Q: The target is a TIR domain-containing protein from Ruminococcus gnavus.

Target sequence: MKVFVSWSGELSCQIAEVLKKWIPCIIQSVDVFFSPEDIEKGDNWDKTISSELSECKYGIICLTSDNTSAPWINFEAGAIAKSLDSKVTALMVNIKPSDIKGPLSRYQATRFERADFFQLIESINKALDTPLDSKVLENTFNAMWDSLELRLWI

Starting minibinder: MENKKEKAELIARFFRYRRLIERNSKKRKDGKKIIDKFANILYKIFIEHEDIDDYKEELIYILTDKANFSEEDIEEFMEELRKLYKLSR

A: Every structure and every effect on binding discussed here comes from computation, not experiment.

Q: The first step combines K4P and Y43H. Binder K4 touches target S54 and L84 and hydrogen-bonds to the backbone of C56 and L84, while binder Y43 rests on target N74 and P103. Which way does predicted affinity shift?

A: Sharply downward, so the starting design remains the current lead. No reliable bound arrangement emerges. Proline cannot replace lysine's side-chain hydrogen bonds and histidine offers a smaller ring, but their effects cannot be separated.

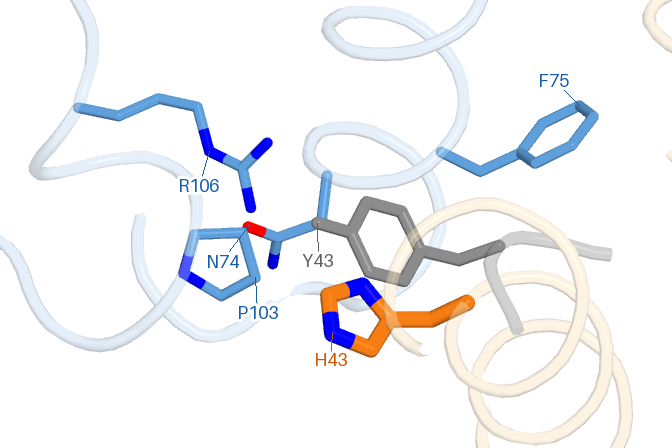
Y43H near target N74, F75 and P103, with the old side chain gray, the new one orange and target residues blue. Each close-up shows one of several predicted models, with close polar atoms joined by dashes; the text goes by what most predictions agree on, which may be fewer bonds.

Q: Binder K7 hydrogen-bonds to the backbone of target S83, and F15, also on helix 1, nestles among target F4, W45, L53, W72, F75 and E76. What do K7R and F15L do to the modelled strength of the complex?

A: They weaken it greatly and are dropped. R7 keeps the hydrogen bond and adds a salt bridge to target D85, but L15 reaches only W45 and E76. Underfilling this aromatic pocket is a plausible cause, though F15L is not tested alone.

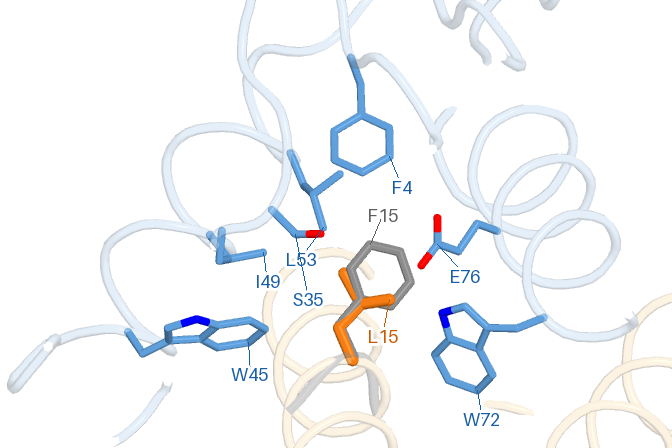
F15L among target F4, W45, L53, W72 and E76.

Q: Is K7Q alone, at the lysine that meets target S83, expected to increase affinity?

A: No, a large decrease is expected, and K7 stays. Q7 still touches S83 but loses the hydrogen bond, and binder F15 loses target W72 and F75. Lysine's reach or charge may matter, although these changes do not clearly explain so large a drop.

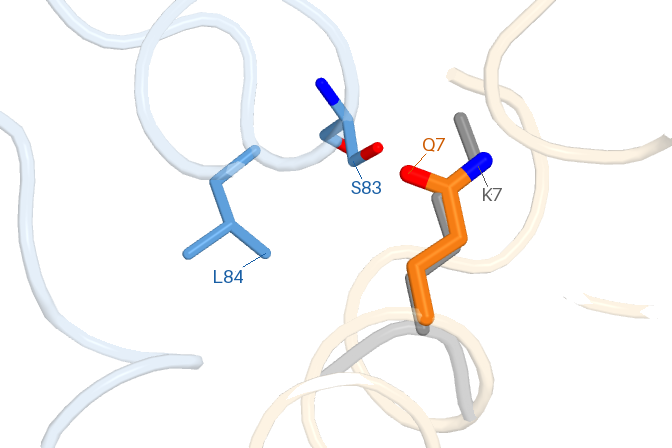
K7Q beside target S83 and L84.

Q: Binder A8 lies against target L53 and S54, and L42, on helix 2, against target W72 and F75. Is the A8Q, L42V variant predicted to bind more strongly than the current lead?

A: No, far more weakly, and it is discarded. Its placement on the target is uncertain. Glutamine may crowd a spot sized for alanine, or valine may fall short of the aromatic rings.

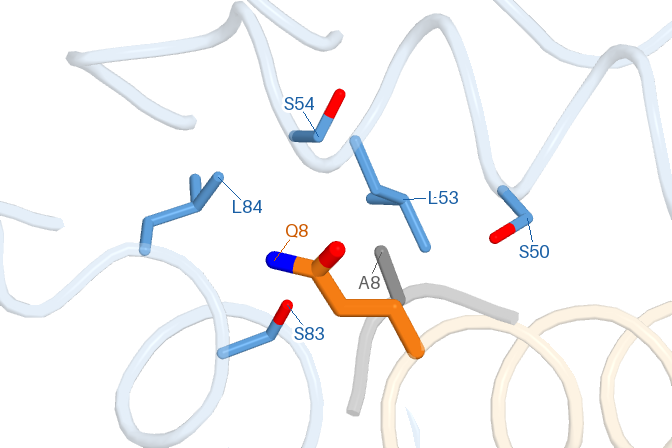
A8Q near target S50, L53 and S54.

Q: Next come F15Y, in the aromatic pocket, and R18Y, where the binder's arginine leans on target W72. In which direction does affinity move?

A: Neither; predicted affinity is about unchanged, and the current lead stands. Y18 still touches W72. Y15 hydrogen-bonds to target E76 and reaches S35, but gives up L53 and F75, so a polar gain may offset lost hydrophobic contact.

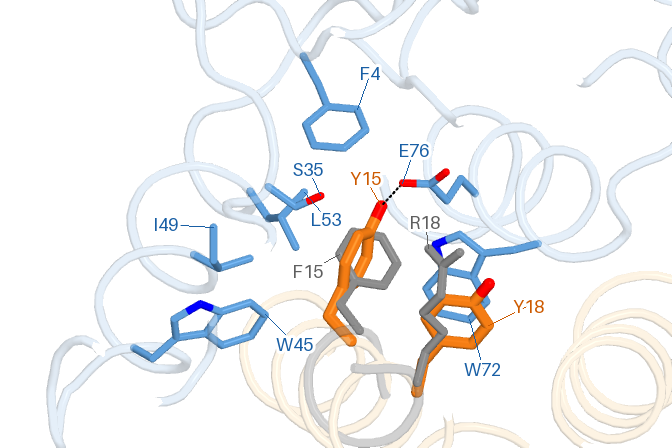
F15Y and R18Y with target F4, S35, W45, W72 and E76.

Q: Binder I11 sits against target L53, A79 and L84. What does I11L do to the complex?

A: It is predicted to strengthen it, and this variant becomes the current lead. L11 keeps A79 and L84 and loses L53, so added contacts do not explain the gain. Leucine favors helices more than the beta-branched isoleucine does, and may sit more comfortably in this hydrophobic patch.

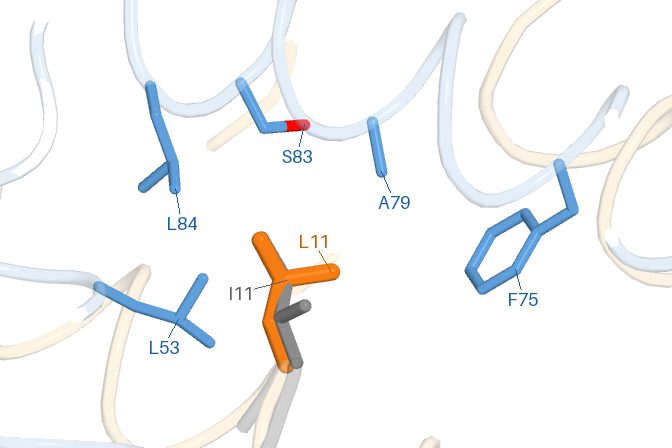
I11L near target L53, A79 and L84.

Q: Binder A12 faces target I49 and S50, and R18 touches target W72. Are A12Y and R18I expected to raise affinity?

A: No, a steep fall is expected, and neither is kept. Y12 touches target I39 and I49, and I18 touches W72 and F75. Elsewhere, binder E9 loses its hydrogen bond with target S50 and F15 loses target W45. The bulky tyrosine may displace helix 1, though R18I could contribute.

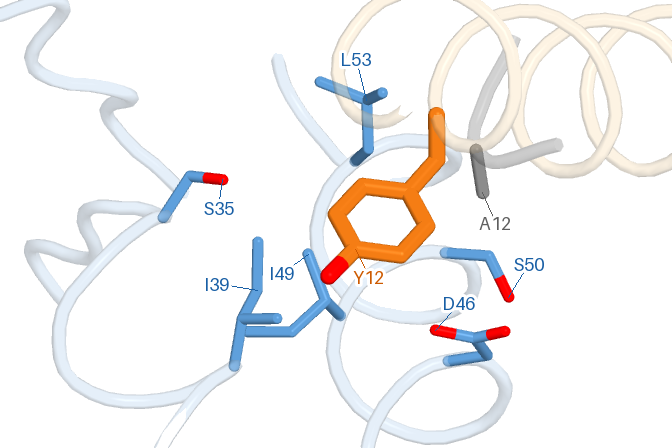
A12Y near target I39, I49 and S50.

Q: In the current lead, binder F15 contacts target F4, W45, L53, W72 and E76. Does F15Y by itself make a stronger binder?

A: No, the two are predicted to be about equivalent, so F15 stays. Tyrosine again hydrogen-bonds to E76 and trades L53 for S35. The pocket seems to accept either ring, perhaps because a hydroxyl's new bond only repays the cost of leaving water.

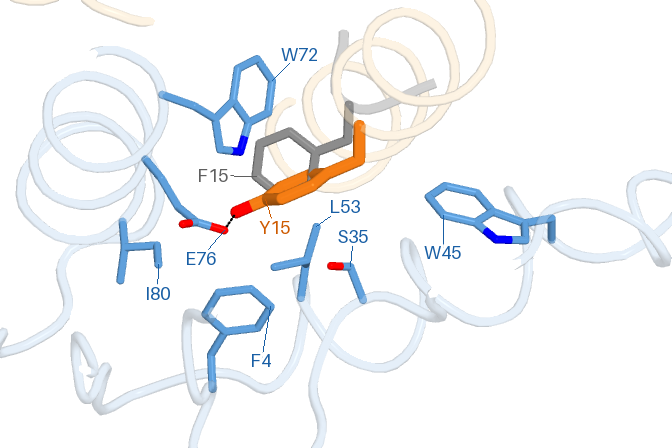
F15Y among target F4, S35, W45, L53, W72 and E76.

Q: A8V alters the binder alanine that lies against target L53 and S54. Which way does affinity go?

A: It is predicted to drop steeply, with no dependable binding geometry, so alanine stays. As the only mutation in this step, it suggests that even a little extra bulk is too much where helix 1 runs close to the target.

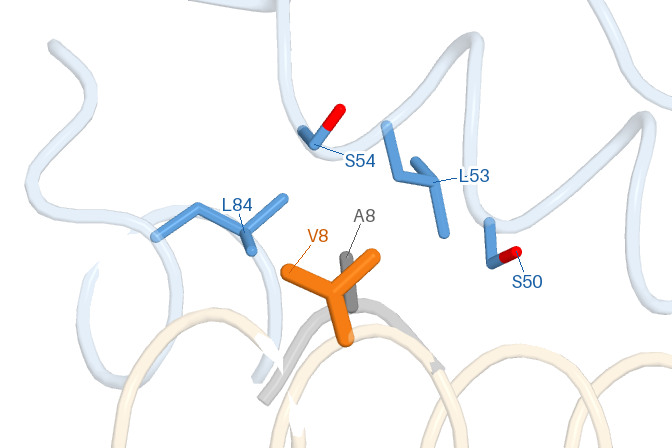
A8V near target S50, L53 and S54.

Q: A8L changes the same alanine, and R19T replaces a binder arginine lying along target E37 and I39. What happens to the strength of the complex?

A: It weakens greatly in the prediction, again without a trustworthy pose, and both are dropped. Leucine suits helices, so crowding is the simplest explanation shared by all the replacements of A8. The effect of shortening R19 cannot be read separately.

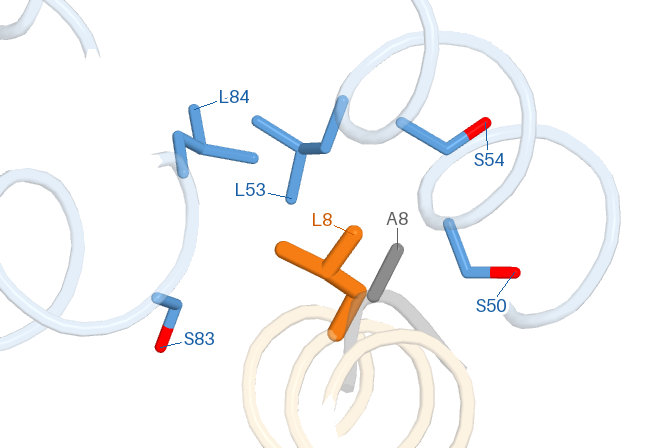
A8L near target L53, S54 and L84.

Q: On helix 2, binder N40 touches target P71 and F46 touches target F75. Are N40E and F46Y expected to increase affinity?

A: Yes, an increase is expected, and both enter the current lead. E40 still touches P71. Y46 keeps F75, extends to target A79 and S83, and hydrogen-bonds to S83, with a backbone hydrogen bond to K82 as well. Binder K7 and S88 lose their hydrogen bonds to S83. A ring with a polar tip plausibly suits this border between hydrophobic and polar surface, but N40E may share the credit.

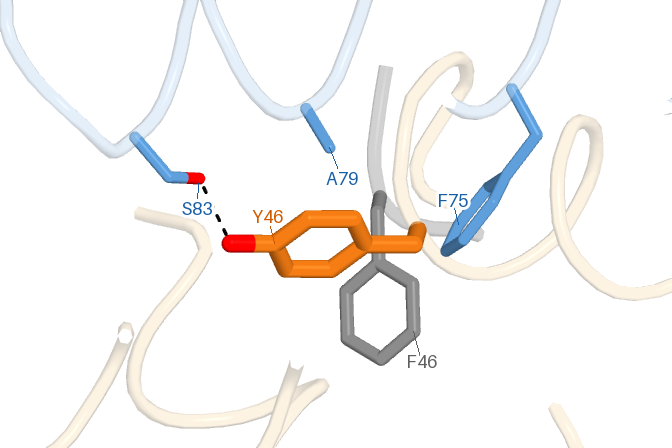
F46Y beside target F75, A79 and S83.

Q: Binder I47 touches target G78 and makes a backbone hydrogen bond with K82, while binder M78, on helix 4, has no lasting target contact. Is the I47L, M78K variant stronger than the current lead?

A: Yes, it is predicted to be stronger, and it takes over as the current lead. L47 loses that hydrogen bond but spreads across target F75, G78 and K82, and binder Y46 now lies against K82. Leucine may better cover the surface that glycine leaves open. The binder's K78 has no lasting contact either, though an indirect benefit remains possible.

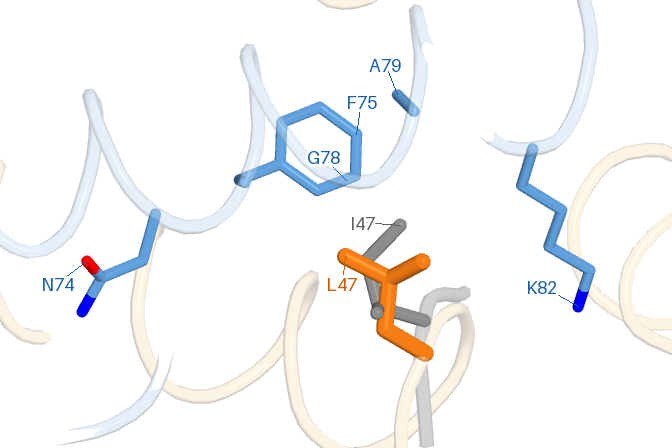
I47L near target F75, G78 and K82.

Q: Binder L42 meets both target W72 and F75. In which direction does L42I shift affinity?

A: Downward, by prediction, so L42 stays. I42 keeps only F75, and binder Y46 loses its contacts with target K82. Branching nearer the backbone, a feature of the earlier valine too, probably fits less well against these two rings.

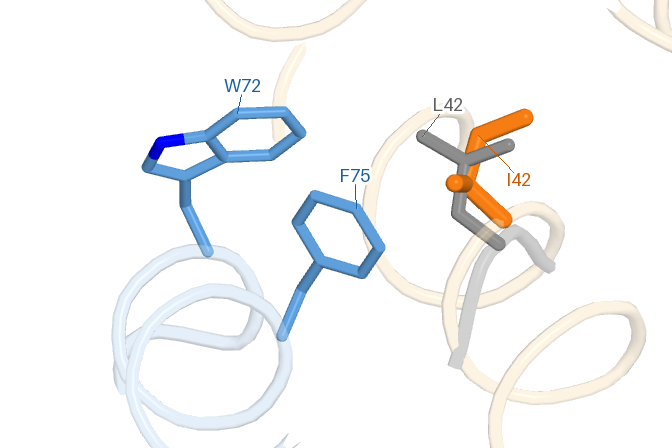
L42I against target W72 and F75.

Q: Now F15Y, in the aromatic pocket, is paired with E22L, at a binder position without persistent target contact. What do they do to the complex?

A: Nothing notable is predicted, and the current lead is unchanged. Y15 hydrogen-bonds to target E76 and gains P36, but loses F4 and L53, which looks like another even exchange. L22 only grazes target D38, an unpromising partner for a hydrophobic side chain.

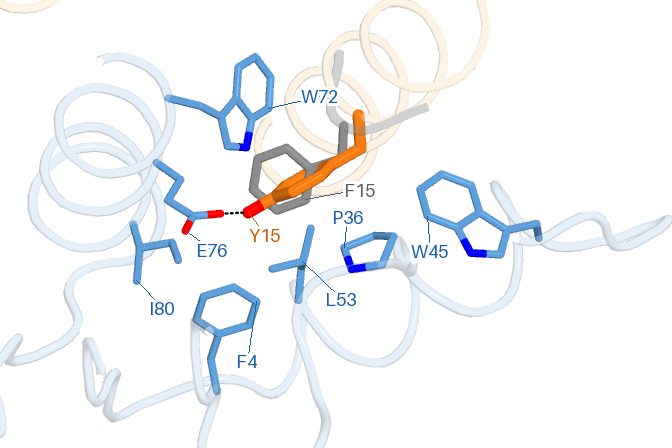
F15Y with target F4, P36, W45, W72 and E76.

Q: Binder L11 contacts target A79 and L84. Binder Y46 lies on target F75, A79 and K82 and has hydrogen bonds with K82 and S83. Are L11Q and Y46H expected to increase affinity?

A: No, a large decrease is expected, and both are rejected. Q11 touches only target L53, and H46 only F75, with neither hydrogen bond surviving. Both leave A79, so uncovering that hydrophobic patch is a likely cause, though the blame cannot be divided.

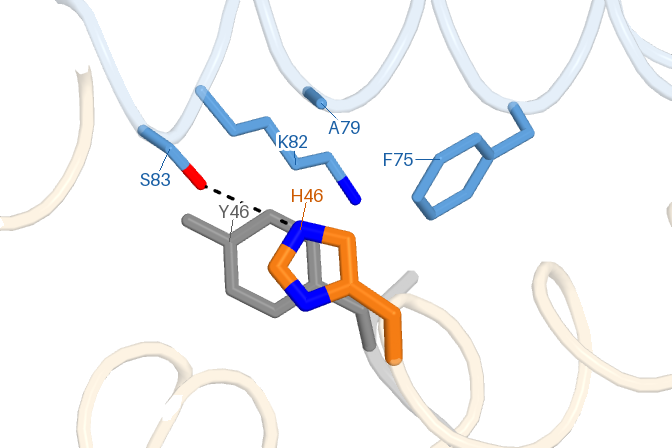
Y46H near target F75, A79, K82 and S83.

Q: Which design comes out best overall?

A: The one carrying I11L, N40E, F46Y, I47L and M78K. It is predicted to bind far better than the start, with a confidently modelled interface.

Final sequence: MENKKEKAELLARFFRYRRLIERNSKKRKDGKKIIDKFAEILYKIYLEHEDIDDYKEELIYILTDKANFSEEDIEEFKEELRKLYKLSR

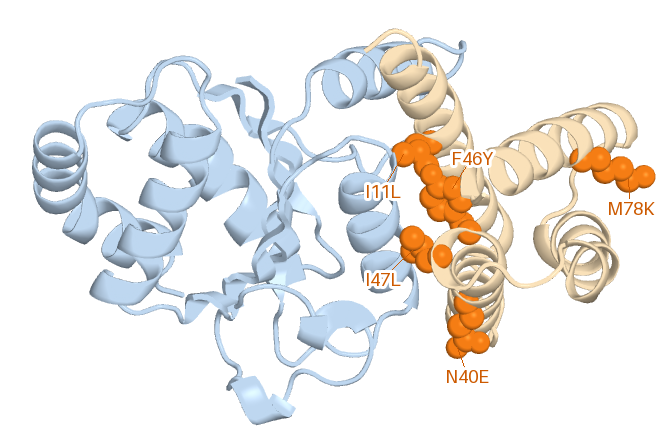
The final complex, with the target pale blue, the binder pale orange and side chains that differ from the start as orange spheres.

Q: What does this target want from a binder?

A: The predictions favor two helices covering its hydrophobic surface. On binder helix 1, that means alanine at 8 and probably 12, leucine at 11 against target A79 and L84, and phenylalanine or tyrosine at 15 beside target W45 and W72. Lysine at 7 is preferred to glutamine. Binder K4, R13 and R19 supply polar contacts, though none is varied alone.

On helix 2, they favor leucine at 42 against target W72 and F75. The best design also has tyrosine at 43 beside target N74 and P103, tyrosine at 46 reaching S83, and leucine at 47 over G78, choices tested only in paired mutations.

The predictions argue against extra bulk at binder position 8 and beta branching at 42. More tentatively, they disfavor a large ring at 12, a smaller nonaromatic residue at 15, and glutamine at 11 with histidine at 46.